The starting design was a helical minibinder of 78 residues directed against darcynin from Actinomycetes.

Target sequence: MSAAKTEPPVTAFMLVKTTPEWLALTVQERVDAFTTQVLPAIEAKTTGVRSRFYDTEFYSARVTDVWVWEAEDHHAYQRLIDALRETPFWDRYFEVIDLLVGTENGYARTYGLEPVATITT

Starting binder sequence: SREISKEEIEEVIENSEDILKDLERLIEEAGDRAEELFDRLMDAVYELEDEGKISYRRAFQIAVIINFLRKHYRRRNQ

In silico complex, binder last:
């Protein structure tokens, strides 16, 4: 598939709940765990991915944090998820509750709320 | 609490050998301005990566460290 030429960047909102194991770690331990266990696995599978992390515990007890992943294209995003699922990130440090994926503007309508949309002129 | 300069932020991101320790120091020095500093740090990381002054790996690692520190700071100082 040659869609990489025209594929837009992907934004993924990864809704998570921190686990007791993660909460028990100090900041240094979290950095060490990420640097030795998670980052190498990501680097082995993908590039062109950036992250932000939002504290959402004021809005939801179920979703305590949101990892926002910016991937250069859909394939970079897919490889990121493949990588994360092989590390303690997935289900050991964070319970991944949902993934909401889209492109800037119309994200919810384009990706997560309807079947593939057909635009008719 | 003091105003942390852009030049000092960039020096730490580019050259620090113990990035967690040096970022913790900047956050302590920023005091009440720490939330603003986190935003400035994140912007600087990606700006420096775009300019080729730090590697993709270093940028990714530092961005993650900033995120973990922000969460920790809020728990201690909220």
């Amino acid at each position: 598939m040659s869609a990489a030429k025209t594929e837009p960047p992907v934004t993924a909102f990864m809704l998570v709940k921190t686990t007791p194991e993660w909460l028990a770690l100090t900041v240094q331990e979290r950095v060490d765990a990420f640097t030795t266990q998670v980052l190498p696995a990501i680097e082995a599978k993908t590039t062109g991915v950036r992250s932000r992390f939002y504290d959402t515990e004021f809005y939801s007890a179920r979703v305590t944090d949101v990892w926002v992943w910016e991937a250069e294209d859909h394939h970079a995003y897919q490889r990121l998820i493949d990588a994360l699922r092989e590390t303690p990130f997935w289900d050991r440090y964070f319970e991944v509750i949902d993934l909401l994926v889209g492109t800037e503007n119309g994200y919810a309508r384009t990706y997560g709320l309807e079947p593939v949309a057909t635009i008719t002129t | 609490s003091r105003e942390i300069s852009k030049e000092e932020i960039e020096e730490v991101i580019e050259n620090s050998e113990d990035i967690l320790k040096d970022l913790e120091r900047l956050i302590e020095e920023a005091g009440d301005r720490a939330e603003e500093l986190f935003d400035r740090l994140m912007d600087a990381v990606y700006e420096l990566e775009d300019e080729g002054k730090i590697s993709y790996r270093r940028a990714f690692q530092i961005a993650v460290i900033i995120n973990f520190l922000r969460k920790h700071y809020r728990r201690r100082n909220q």

All structures were predicted, and every effect came from comparing computed interfaces rather than from measurement.

The binder lay against the target mainly through helix 4. Its F60 rested among target F34, L39, I42 and W69, and its F68 among target W22, R30, V31, F34 and W67. Salt bridges flanked this core, joining binder R57 to target E43 at one end and binder K71 and R74 to target D55 at the other. Helices 2 and 3 added contacts from the sides. Each candidate carried substitutions in the binder and was compared with the best design so far, termed the reference.

## Candidate 1: L20→Q

With L20→Q, predicted binding deteriorated relative to the reference. In helix 2, the leucine had packed against target Q28 and V31. The variant could not be placed reliably on the target, but a polar amide was plausibly a poorer partner for the valine.

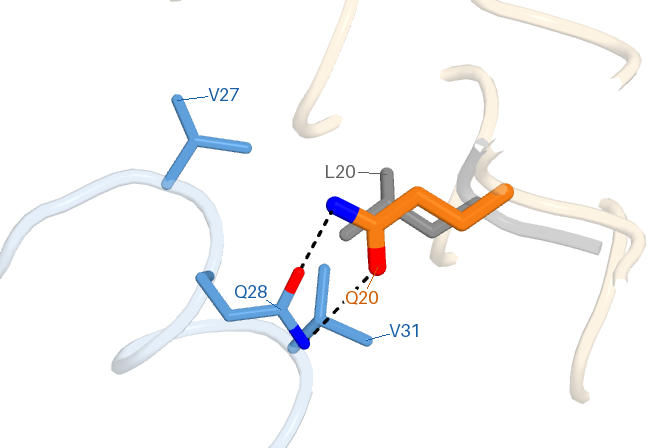
L20→Q, with the old side chain in gray, the new one in orange, and target V27, Q28 and V31 in blue. Dashes in these pictures mark polar contacts in a single prediction; the text goes by what most predictions agree on, which may be fewer bonds.

## Candidate 2: L20→N + F60→N

The L20→N + F60→N variant was predicted to engage the target far less strongly than the reference did. Small polar residues replaced both the leucine beside target V31 and the helix 4 ring lodged among target F34, L39, I42 and W69. No trustworthy arrangement of the complex emerged. Lost hydrophobic packing was the likely cause, although the share of each substitution was unresolved.

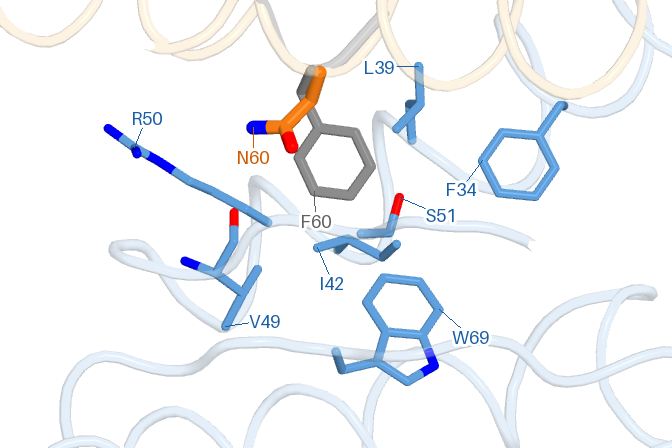
F60→N amid target residues including F34, L39, I42 and W69.

## Candidate 3: R74→H

The sequence containing R74→H bound with essentially unchanged tightness in the prediction and was not adopted. Near the end of helix 4, a salt bridge to target D55 became a hydrogen bond, suggesting that a polar contact sufficed there without a full charge.

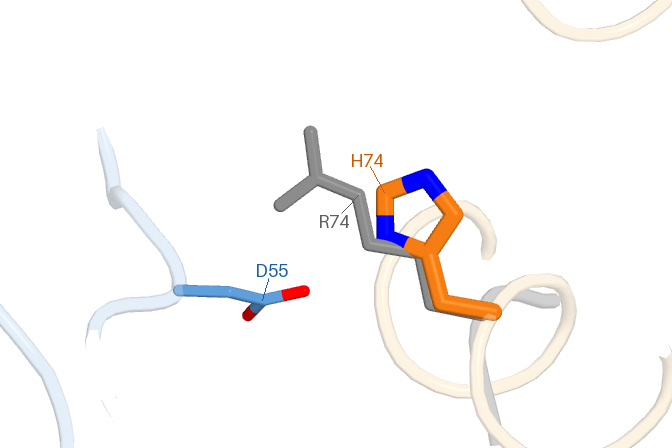
R74→H beside target D55.

## Candidate 4: R74→K

R74→K made no appreciable difference to predicted complex formation. Lysine preserved the positive charge and the salt bridge to target D55, so the shape of arginine appeared dispensable. The reference kept R74.

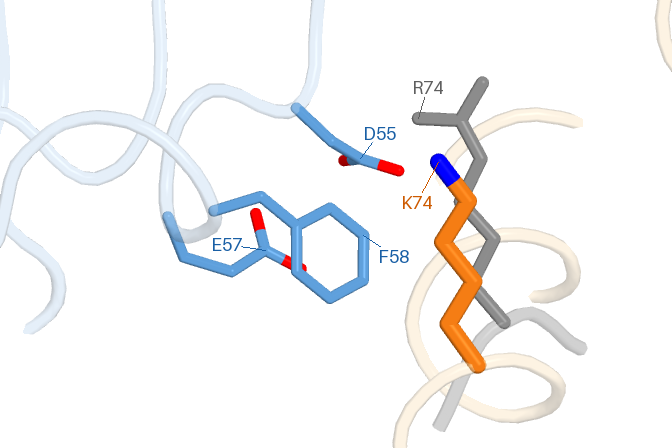
R74→K with target D55, E57 and F58.

## Candidate 5: L20→I

L20→I was computed to be unfavorable for binding. The placement of the variant was too uncertain to show what replaced the packing against target Q28 and V31. Because isoleucine is also hydrophobic but branches closer to the backbone, the result suggested that shape mattered here as well as polarity.

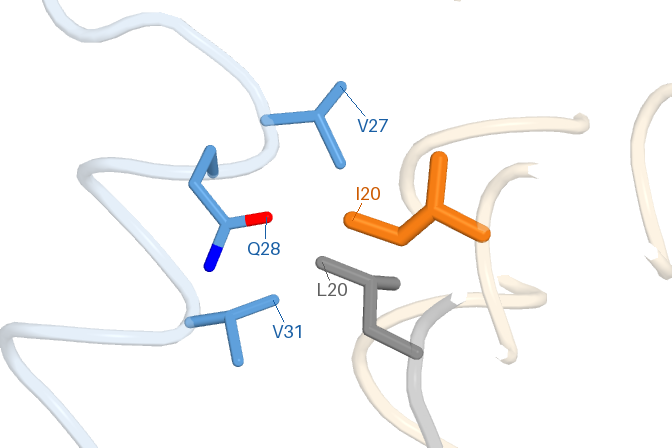
L20→I opposite target V27, Q28 and V31.

## Candidate 6: V64→Y

Modelled binding fell below that of the reference with V64→Y. The valine had touched target F34 from the middle of helix 4. A bulky phenol may have crowded this central site, though no dependable structure was obtained to confirm it.

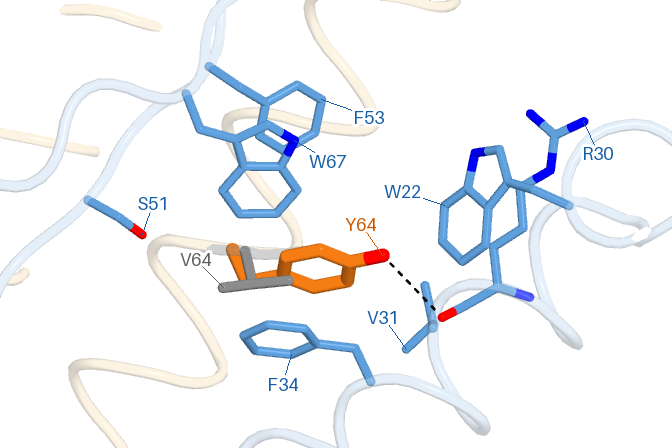
V64→Y surrounded by target residues including F34, F53 and W67.

## Candidate 7: A63→R

The A63→R variant was predicted to engage the target far more strongly and became the reference. Alanine had made no consistent contact from helix 4, whereas arginine hydrogen-bonded to the backbone of target S51 and lay against target F53. Its long aliphatic stem and polar tip probably suited this strand, which offered a ring and an accessible backbone close together.

The surroundings also rearranged. Binder Y56 took over from binder Y46 in contacting target R50 and the S51 backbone, binder D50 lost its salt bridge to target R50, and binder F60 reached target W67.

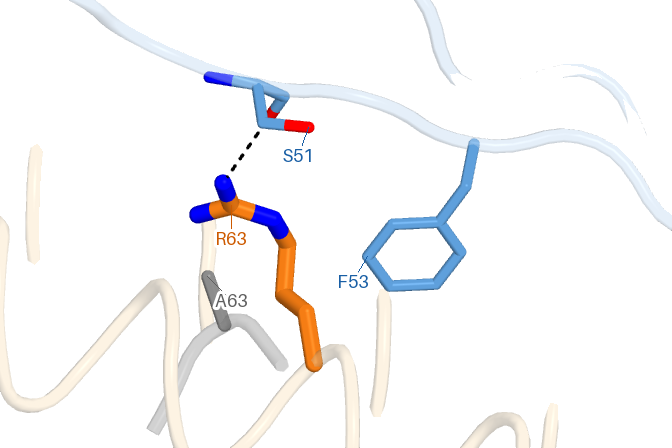
A63→R alongside target S51 and F53.

## Candidate 8: L69→V

The sequence containing L69→V was expected to bind about as tightly as the reference and was set aside. The helix 4 leucine had rested on target V27, which the shorter valine only grazed. That contact evidently contributed little.

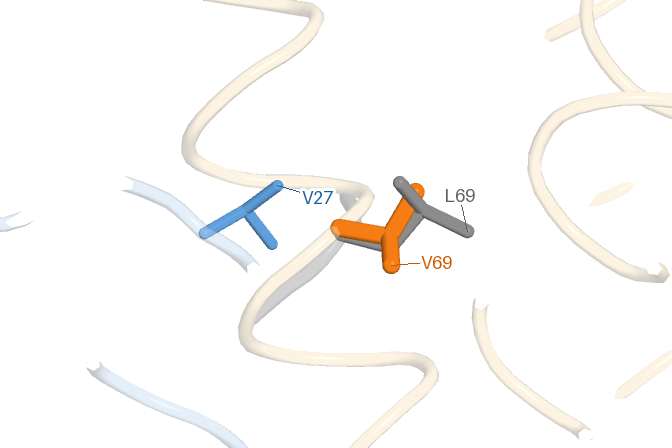
L69→V near target V27.

## Candidate 9: E3→I + Y56→F

For E3→I + Y56→F, the computed consequence was a large loss in complex formation. Binder position 3, in a loop, had no persistent contact before or after. At position 56 in helix 4, removal of the hydroxyl abolished the hydrogen bond to the target S51 backbone, and the ring shifted from target R50 to V49. This was the more direct explanation, but an indirect effect of E3→I could not be excluded.

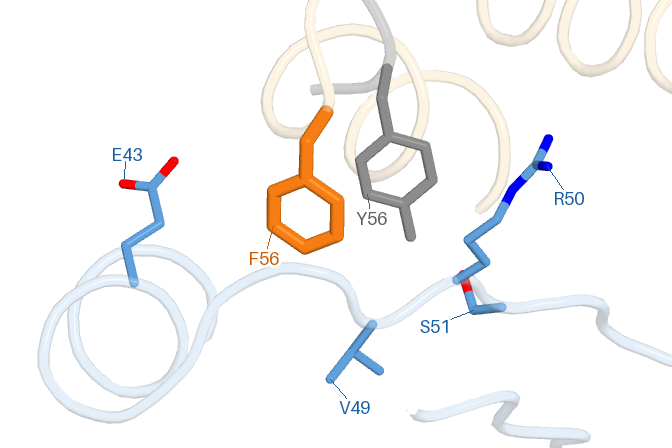
Y56→F with target E43, V49, R50 and S51.

## Candidate 10: K71→E + R74→Y

K71→E + R74→Y was unfavorable for predicted binding. Binder K71 had formed salt bridges with target D55 and D65. Glutamate paired with target R30 instead, but sat close to the acidic target residues E57 and D65. Tyrosine at binder position 74 kept the packing on target F58 while giving up the bridge to D55. Charge reversal beside an acidic patch probably hurt, although the substitutions were not tested separately.

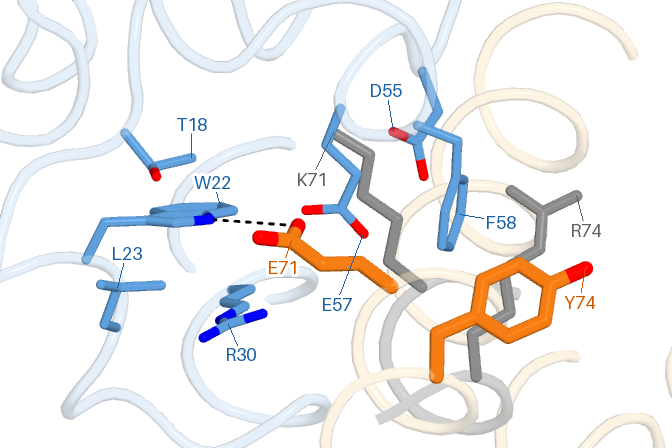
K71→E + R74→Y facing target residues including R30, D55, E57 and F58.

## Candidate 11: L20→Y

With L20→Y, computed binding declined from that of the reference. Tyrosine touched target V27, Q28 and V31 just as leucine had, so the contacts did not explain the loss. The result was nevertheless consistent with a preference for the size and shape of leucine.

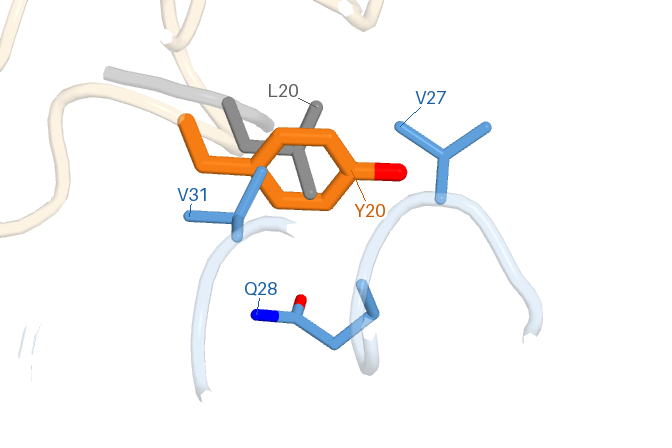
L20→Y against target V27, Q28 and V31.

## Candidate 12: M42→T + F68→I

The M42→T + F68→I variant was modelled as engaging the target more strongly, and both substitutions were carried forward. In helix 3, threonine relinquished the contact of methionine with target F53. In helix 4, isoleucine retained target W22, R30 and V31, lost F34 and F89, and gained V27. A compact branched residue may have sat more comfortably against the target helices, or removing methionine may have eased crowding near target F53. Neither substitution could be credited alone.

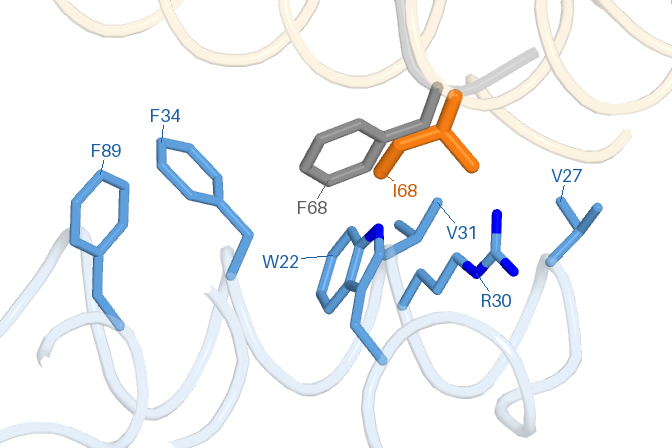
F68→I among target W22, V27, R30, V31, F34 and F89.

## Candidate 13: R57→I

The sequence containing R57→I was predicted to bind more tightly and replaced the reference. Early in helix 4, isoleucine maintained the packing against target L39 and E43 without the salt bridge to E43. Binder Q61 also regained a hydrogen bond to target T35, and binder V64 its contact with target W67. Nonpolar packing thus seemed more valuable here than an ion pair, which often yields little when exposed to water.

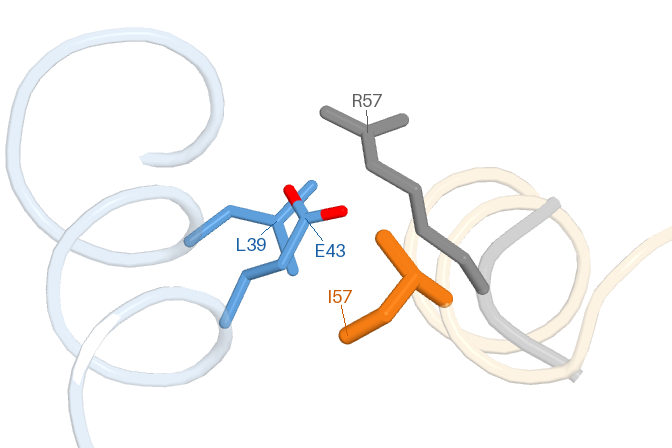
R57→I next to target L39 and E43.

## Candidate 14: E49→W

E49→W brought a large predicted loss in complex formation. The helix 3 glutamate had formed a salt bridge with target R50, whereas tryptophan merely leaned against it. Binder Y56 lost its contacts with target R50 and S51, and binder F60 its contact with target S51. Binder Y46 and D50 re-engaged that strand, but apparently could not offset the missing charge and added bulk.

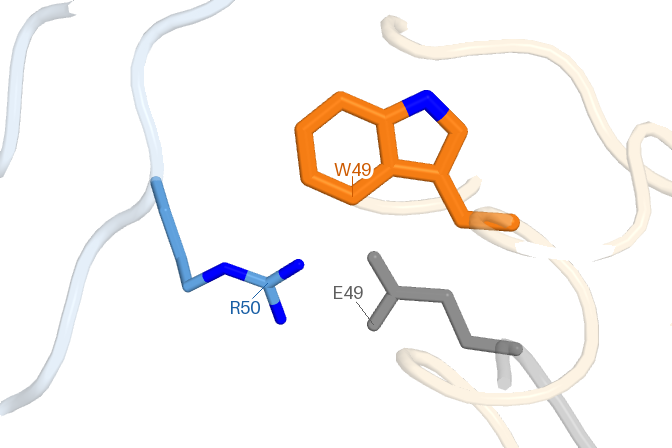
E49→W beside target R50.

## Candidate 15: I68→L

I68→L was predicted to disfavor binding. Isoleucine had contacted target W22, V27, R30 and V31, but leucine reached only R30. As the residues are isomers, the position of the branch probably determined how well this hydrophobic patch was covered.

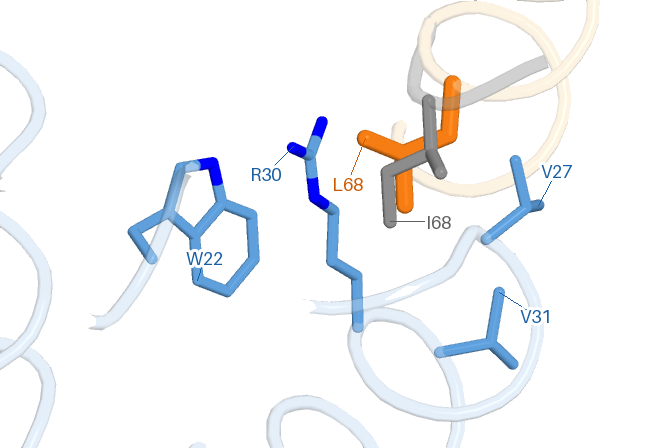
I68→L with target W22, V27, R30 and V31.

## Candidate 16: H72→R

With H72→R, predicted binding deteriorated sharply relative to the reference. Both residues touched target V27 from helix 4, so the local contact offered no explanation. Elsewhere, binder Y56, Q61 and N67 lost hydrogen bonds to target S51, T35 and D55, respectively, and binder R63 approached the similarly charged target R50. The substitution may therefore have shifted the seating of the whole helix.

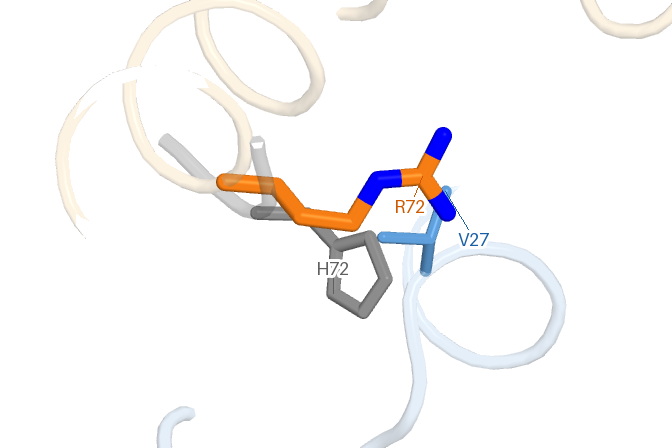
H72→R adjacent to target V27.

## The final design and the preferences of the target

The best design was candidate 13, which carried M42→T + R57→I + A63→R + F68→I. Its interface was modelled with confidence, and its predicted binding far exceeded that of the starting design.

Final binder sequence: SREISKEEIEEVIENSEDILKDLERLIEEAGDRAEELFDRLTDAVYELEDEGKISYIRAFQIRVIINILRKHYRRRNQ

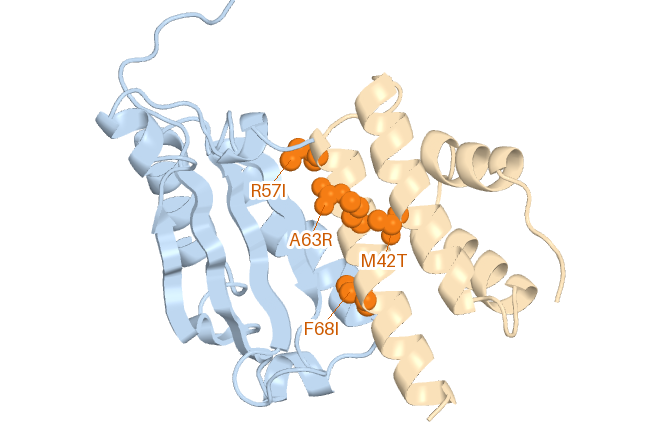
The final complex, with the target in pale blue, the binder in pale orange, and side chains differing from the start as orange spheres.

The predictions favored an interface carried by helix 4, with a hydrophobic core of closely matched shapes. In the binder, this meant an aromatic F60, a small V64 and isoleucine at positions 57 and 68, supported by leucine at position 20. Along the target strand bearing R50, S51 and F53, they favored backbone hydrogen bonds from binder R63 and Y56, together with an acidic binder E49. The acidic patch around target D55 appeared to prefer a positive residue at binder position 71, while position 74 accepted arginine, lysine or histidine.

The changes to avoid, according to the same predictions, were polar residues in the hydrophobic contacts, bulky aromatics at binder positions 20, 49 and 64, and arginine in place of binder H72. Removing the hydroxyl of binder Y56 and reversing the charge of binder K71 were probably harmful too, though each was tested only in combination. Even exchanging leucine and isoleucine weakened predicted binding at binder positions 20 and 68, where hydrophobicity alone did not ensure a fit.